Biochemist: The target is DNA polymerase III subunit psi from Bacteroidota, possibly just one domain of it: MSLDNIQLSPLLVEKLYSKALVDLNTAKAETENKPASAFNWLGKNKKNILIVVNEPEAAYLQDADLQLLLGILTACKLSSTEDIALLNFYTNKEADYASLNSALNPSTIILFGVEPAALDFPLHFPHFQLQAYNGQHYLSAPALKELATNVALKKQLWLSLQKHFK

The starting minibinder is: DEEEEEEEMERNFEFFFDVLDDFFEELEENDGGDEETDEEIEEFFERFDEFLSEYGGPRARRRLEARKRAWLRRRRRRQ

Predicted complex (target, then binder):
């Protein structure tokens, strides 16, 4: 029973196993890093372009919104969804700027109807104002559903995208 | 079947046509626009024509050409 009360030295065991647990977590984290991320995205991120939406009614986008996005990608000289990673914030609510950078290493980040603060971005930027910071470009825009019904917003998006995707 | 494929591809370009139509509405409000707007529209036509040459069907190209002709006639009248 006194060996069981050495378990009563749980503070000492806790300190020792906290260090060992950190080492185990490091090894486990390396193993789990092979599954890459806890995030689900559509596309292959071939050009390191991250697009974030917030869609509660679909896994990624409803058909009409996806078709609008494809038109926007065409305007950026992108031929398919393989060039991008499309992430739905609604199903990835723990996503933030740091974790998305680790998972996808994006050079360009476009937000449709998602506030930068919701992703803990280090900068705040208004809609349609392209930002260049730390080797990355950021653009915030209204939700795709809002763009779909407002041609003036579509023109503003086009003008902003042309500044980056010339 | 060929018509269905062309309609699906044309829906992918509706963003471009909507942007173009907004430029034309701006021109009508400004009685033909100015040189900066003309340059933006010309760049837009060049970009869109490039995409249609690779991905577009004959209906989308005819639609774009019709709009380009209308714009060129308007610009000529302004001179």
């Amino acid at each position: 029973m006194s060996l069981d009360n050495i378990q009563l030295s749980p503070l000492l065991v806790e300190k020792l196993y906290s260090k060992a647990l950190v080492d185990l977590n490091t090894a486990k984290a390396e193993t789990e890093n092979k599954p890459a991320s806890a995030f689900n995205w559509l596309g292959k991120n071939k050009k390191n372009i991250l697009i974030v939406v917030n869609e509660p009614e679909a896994a990624y986008l409803q058909d009409a919104d996806l078709q609008l996005l494809l038109g926007i990608l065409t305007a950026c000289k992108l031929s398919s969804t393989e060039d991008i990673a499309l992430l739905n914030f609604y199903t990835n609510k723990e996503a933030d700027y740091a974790s998305l950078n680790s998972a996808l290493n994006p050079s360009t980040i476009i937000l449709f109807g998602v506030e930068p603060a919701a992703l803990d971005f280090p900068l705040h930027f208004p809609h349609f104002q392209l930002q260049a910071y730390n080797g990355q470009h950021y653009l915030s825009a209204p939700a795709l559903k809002e763009l779909a019904t407002n041609v003036a917003l579509k023109k503003q998006l086009w003008l902003s995208l042309q500044k980056h995707f010339k | 079947d060929e018509e269905e494929e062309e309609e699906e591809m044309e829906r992918n370009f509706e963003f471009f046509f909507d942007v173009l139509d907004d430029f034309f509405e701006e021109l009508e409000e400004n009685d033909g626009g100015d040189e900066e707007t003309d340059e933006e529209i010309e760049e837009f036509f060049e970009r869109f024509d490039e995409f249609l040459s690779e991905y577009g069907g004959p209906r989308a190209r005819r639609r774009l050409e019709a709009r380009k002709r209308a714009w060129l006639r308007r610009r000529r009248r302004r001179q």

Where do they meet?

Structural biologist: Binder helices 1 and 2 lie against two largely helical stretches of the target, Gln67 to Lys77 and Val151 to Lys166, where hydrophobic side chains mix with lysines. All the structures and binding outcomes here come from prediction, not measurement.

Biochemist: With the starting design as the template, what does the binder replacement F15W do?

Structural biologist: Phe15, on helix 1, nestles among the target's Leu68, Gly71, Ile72, Ala75, Lys154, Leu157 and Trp158. The mutant comes out behind in the prediction, with no reliable placement. The larger ring may be hard to accommodate in this setting.

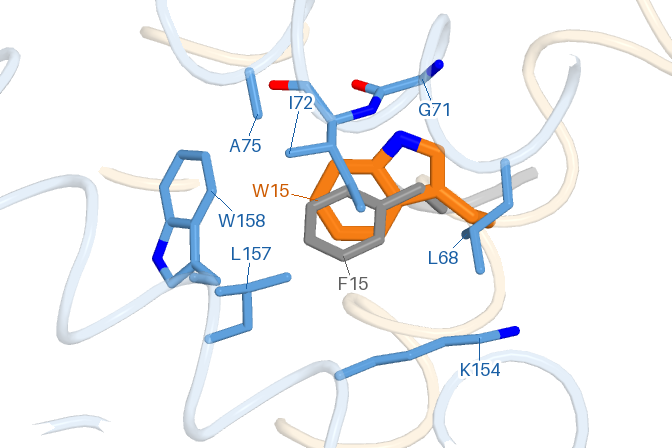
F15W overlaid on the template's pose near Ile72, Leu157 and Trp158, with the old side chain gray, the new one orange and target residues blue. Each close-up shows one of several predicted models, with close polar atoms joined by dashes; only those that persist from model to model count as bonds in the text.

Biochemist: What about E7A, D22G and F23M together?

Structural biologist: Glu7 has no lasting target contact. Asp22 touches the target's Val151 and forms a salt bridge with Lys155, while Phe23 meets Lys155 and Trp158. This mutant comes out far ahead in the prediction and becomes the template. Ala7 stays clear, Gly22 grazes Val151, Ala152 and Lys155, and Met23 keeps Lys155. Binder Asp21 gains Val151, and Phe16 loses Thr74. Less bulk may let helix 1 settle better, though no replacement can be credited alone.

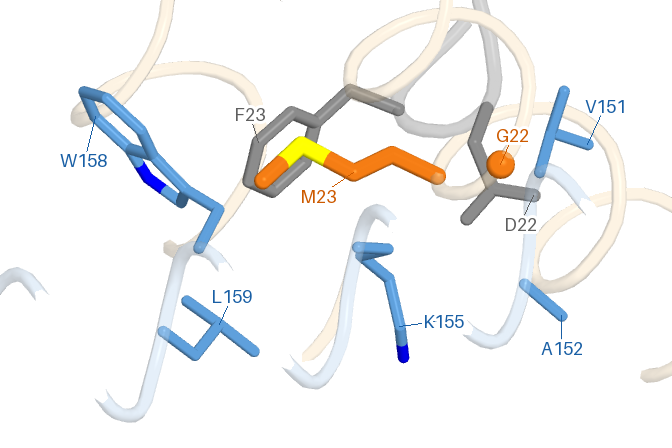
F23M and D22G beside the target's Val151, Lys155 and Trp158.

Biochemist: And R11K, E26D and F51L?

Structural biologist: Arg11 rests against the target's Gln67, Glu26 pairs with Lys155, and Phe51, on helix 2, touches Lys77. The prediction comes out about level, so the template stays. Lys11 and Asp26 keep their partners, probably because they keep their charges. Leu51 only brushes Thr74, while binder Arg47 picks up Lys77 and a hydrogen bond to the backbone of Ala75.

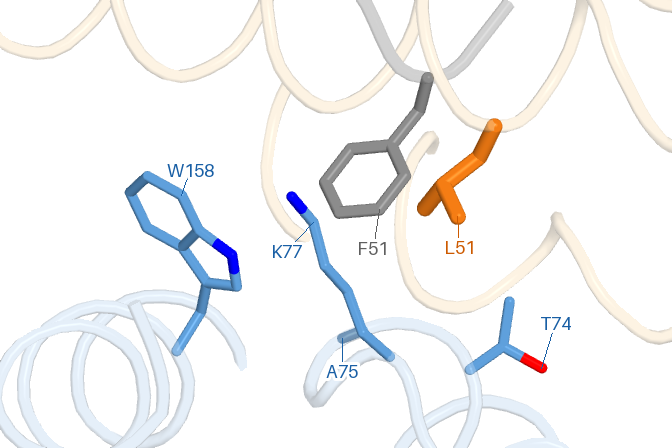
F51L near the target's Thr74, Ala75 and Lys77.

Biochemist: How do F15L, F44Y and R47I fare?

Structural biologist: Phe15 fills its hydrophobic pocket, and Phe44 and Arg47, on helix 2, lean on the target's Trp158. The mutant comes out far behind in the prediction and finds no dependable pose. All three positions border Trp158, so disturbed packing there is a plausible cause.

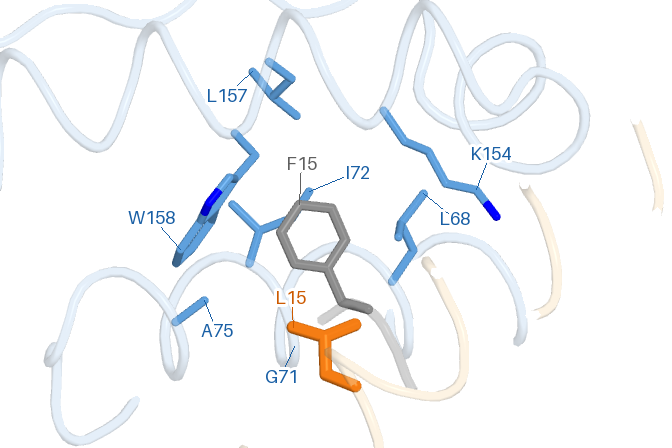
F15L among the target's Ile72, Ala75, Leu157 and Trp158.

Biochemist: Suppose F15L comes with R11N and G22I.

Structural biologist: Besides Phe15 in its pocket, that changes Arg11, against the target's Gln67, and Gly22, which skims Val151, Ala152 and Lys155. The prediction puts it far behind, with its position uncertain. Leucine may underfill the pocket, or branched isoleucine may crowd the target helix.

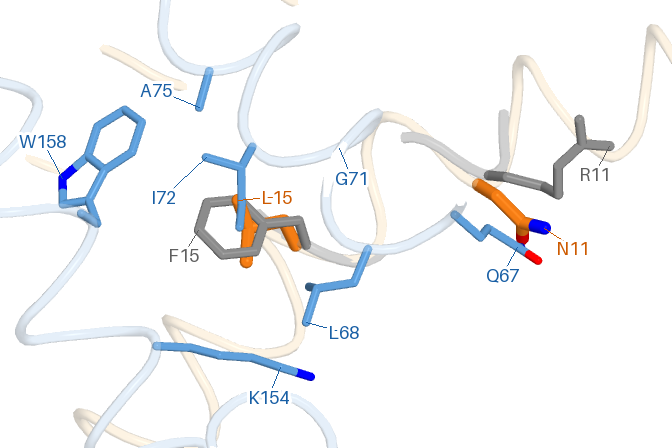
F15L and R11N overlaid on the template's pose, near the target's Gln67, Ile72 and Trp158.

Biochemist: What happens with F15I, R47L and F51L?

Structural biologist: Phe15 and Arg47 both touch the target's Trp158, and Phe51 touches Lys77. This one comes out far behind in the prediction, without a settled binding mode. Leu51 is tolerated in the earlier combination, so suspicion falls more on losing the ring at 15 or the arginine at 47.

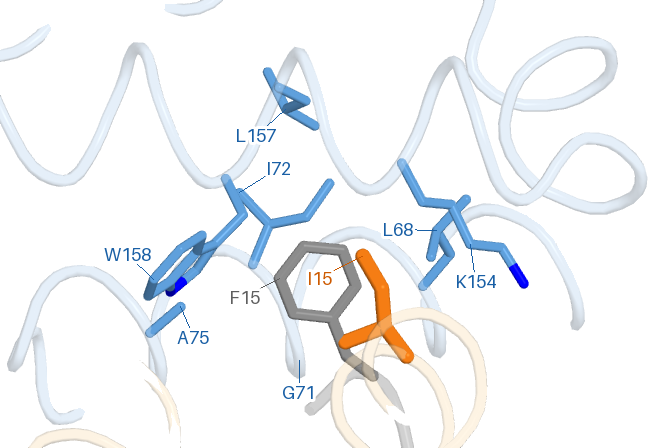
F15I with the target's Leu68, Ile72, Leu157 and Trp158.

Biochemist: And N12H, G22D and M23Q?

Structural biologist: Asn12 lightly touches the target's Gln67 and Gly71, Gly22 lies near Val151, and Met23 rests on Lys155. In the prediction the mutant comes out far behind and cannot be placed with confidence. Histidine adds bulk, aspartate restores the starting side chain, and glutamine is more polar than methionine. Any of these could contribute.

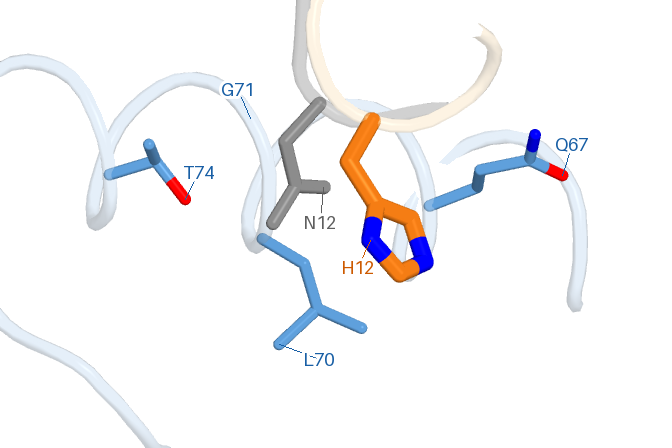
N12H overlaid on the template's pose, facing the target's Gln67, Leu70, Gly71 and Thr74.

Biochemist: What of F15M, E26D and R47L?

Structural biologist: Phe15 occupies the pocket, Glu26 pairs with the target's Lys155, and Arg47 lies on Trp158. The mutant comes out far behind in the prediction, with no trustworthy pose. Asp26 keeps its salt bridge in another mutant, which points to the other replacements. Flexible methionine may be a poor substitute for a flat ring, but Leu47 confounds that reading.

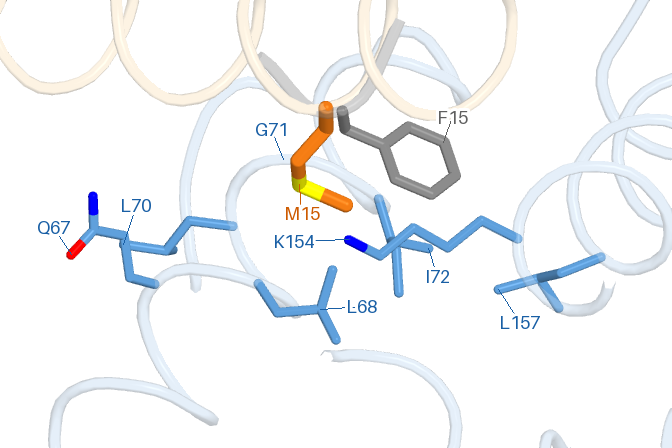
F15M overlaid on the template's pose, near the target's Leu68, Ile72 and Leu157.

Biochemist: How about V19W, G22V and M23W?

Structural biologist: Val19 sits against the target's Lys154, Lys155 and Trp158, while Gly22 and Met23 also face Lys155. The prediction leaves this mutant far behind, with no clear docking position. Every replacement adds volume on one face of helix 1, which probably holds it away from the target.

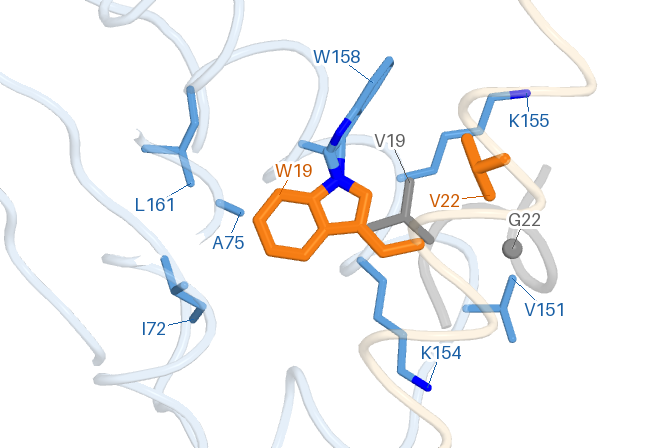
V19W and G22V opposite the target's Val151, Lys154, Lys155 and Trp158.

Biochemist: What do E25D, E40L and R47D do?

Structural biologist: Glu25 touches the target's Val151, Glu40 grazes Leu159, and Arg47 lies against Trp158. The mutant comes out behind in the prediction. Asp25 loses steady contact, Leu40 only brushes Lys155 and Leu159, and Asp47 just reaches Trp158 and Gln162. Binder Asp18 and Asp21 also lose Val151. The shorter side chains seem to leave Val151 and Trp158 less covered.

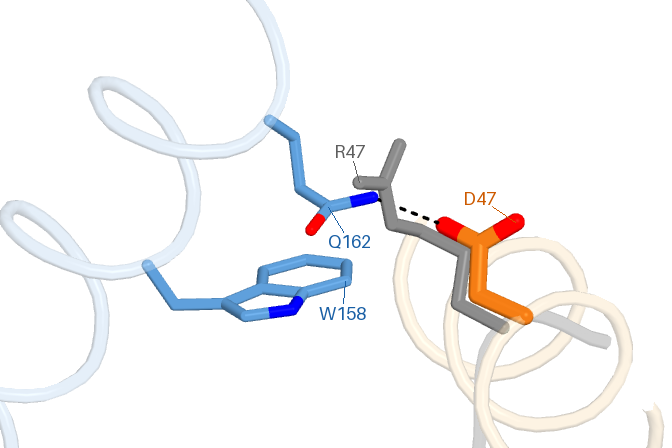
R47D near the target's Trp158 and Gln162, with the old binder overlaid on the new pose.

Biochemist: And F15W alone, on the current template?

Structural biologist: Here Phe15 contacts the target's Gly71, Ile72, Ala75, Lys154, Leu157 and Trp158. The mutant comes out far behind in the prediction, lacking a reliable pose. As a lone replacement, it suggests that this template cannot seat the larger ring.

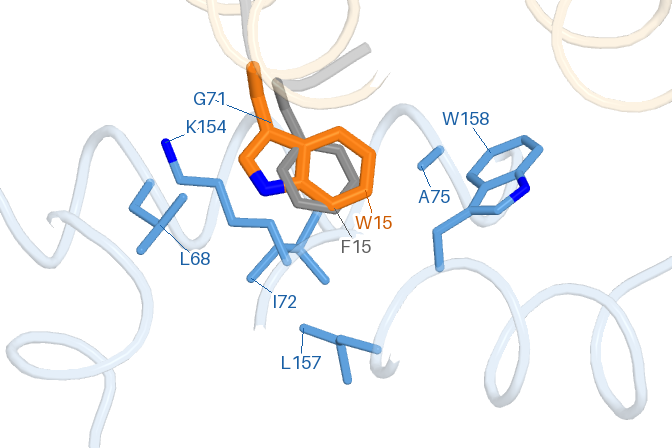
F15W among the target's Gly71, Ile72, Leu157 and Trp158.

Biochemist: What about D18S?

Structural biologist: Asp18 touches the target's Val151 and forms a salt bridge with Lys154. Serine comes out behind in the prediction. It still hydrogen-bonds to Lys154, and binder Arg47 gains Lys77 and the Ala75 backbone, but the charge pair and the Val151 contact are gone. A neutral hydroxyl apparently cannot make up for them.

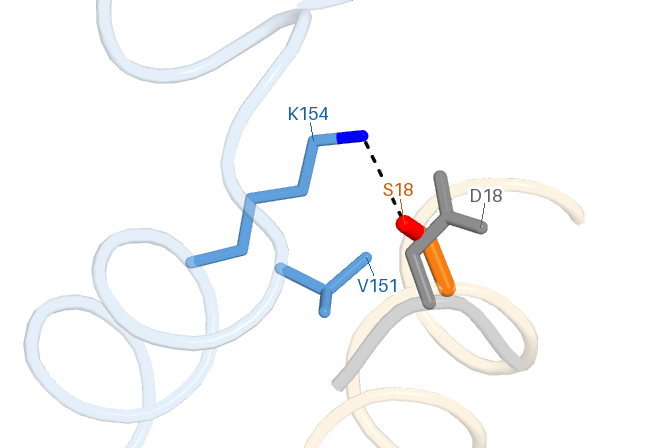
D18S beside the target's Val151 and Lys154.

Biochemist: And N12A?

Structural biologist: Asn12 makes only glancing contact with the target's Gln67 and Gly71. The mutant comes out far ahead in the prediction and becomes the template. Ala12 fits against Thr74 and Ala75. Binder Met9 gains Thr74, Arg11 gains Leu70, and Glu54 forms a salt bridge with Lys77, although Phe15 loses Gly71. A small, nonpolar, helix-favoring residue probably lets the two helices fit together more snugly.

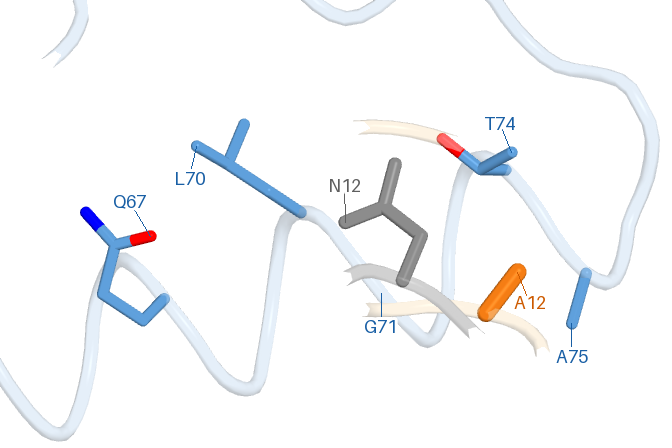
N12A facing the target's Gly71, Thr74 and Ala75.

Biochemist: How does F15W fare alongside E4A and D49E?

Structural biologist: Glu4 and Asp49 have no lasting target contacts, and Phe15 now touches Ile72, Ala75, Lys154 and Trp158. The mutant comes out about even in the prediction, so the template stands. Ala4 and Glu49 stay clear. Trp15 gives up Ala75 but reaches Leu68 and Leu157, and binder Glu40 meets Leu159. Perhaps the fit around Ala12 makes room for tryptophan, though the accompanying replacements could matter too.

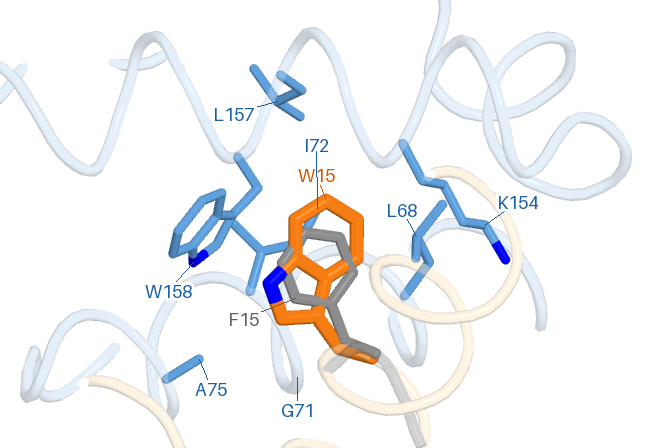
F15W with the target's Leu68, Ile72, Leu157 and Trp158.

Biochemist: What about E8R, R11A and F16M?

Structural biologist: Glu8 grazes the target's Thr74, Arg11 hydrogen-bonds to Gln67 and touches Leu70, and Phe16 lies on Ala75 and Trp158. The prediction comes out roughly level, and the template is kept. Arg8 still grazes Thr74, Ala11 skims Gln67 and Gly71, and Met16 keeps both partners. The pose shifts, bringing binder Glu4 to the target's Lys19 and Ala12 to Gly71, which may offset the lost hydrogen bond.

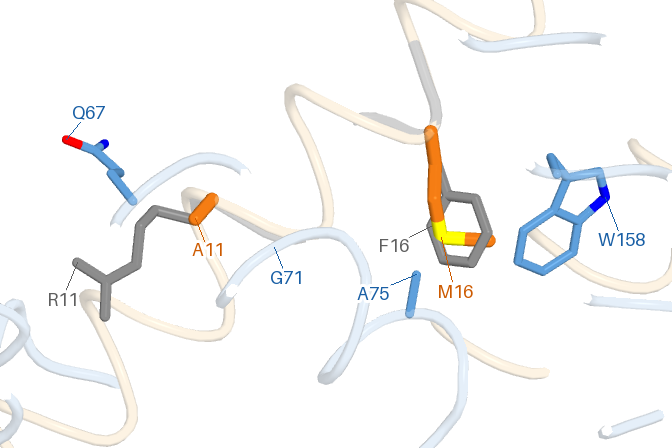
R11A and F16M near the target's Gln67, Ala75 and Trp158, with the old binder overlaid on the new pose.

Biochemist: Which design is best overall?

Structural biologist: The template carrying E7A, N12A, D22G and F23M, which comes out far ahead of the start in the prediction, with a confidently modelled interface: DEEEEEAEMERAFEFFFDVLDGMFEELEENDGGDEETDEEIEEFFERFDEFLSEYGGPRARRRLEARKRAWLRRRRRRQ

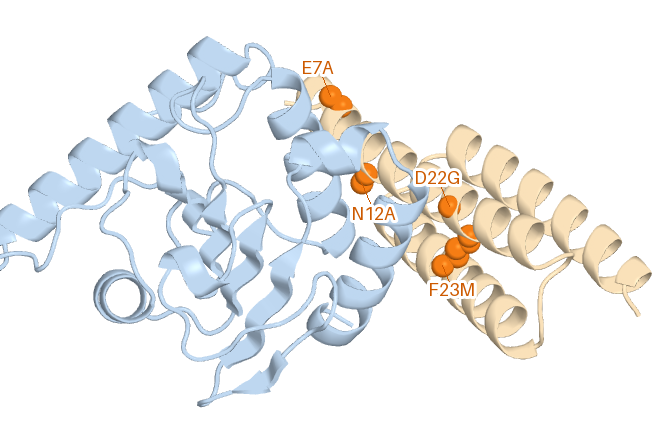
The final complex, with the target pale blue, the binder pale orange and side chains that differ from the start as orange spheres.

Biochemist: So what does this target want from a binder?

Structural biologist: The predictions favor a hydrophobic center around the target's Ala75 and Trp158, supplied by binder Phe15, Phe16, Val19, Phe44 and Phe51. Position 15 seems to need an aromatic ring. Phenylalanine works throughout, while tryptophan is tolerated only in a mutant that also has Ala12. Position 12 does best with alanine against Thr74 and Ala75, and Gly22 with Met23 suits the surface around Lys155, at least in combination.

At the rim, the predictions favor acids facing the target's lysines: Asp18 for Lys154, glutamate or aspartate at 26 for Lys155, and Glu54 for Lys77. Positions 11, 16 and 51 allow some variation. They argue against serine at 18 and, on the evidence of combined replacements only, against aliphatic residues at 15, shortening Arg47, or adding bulk across 19, 22 and 23.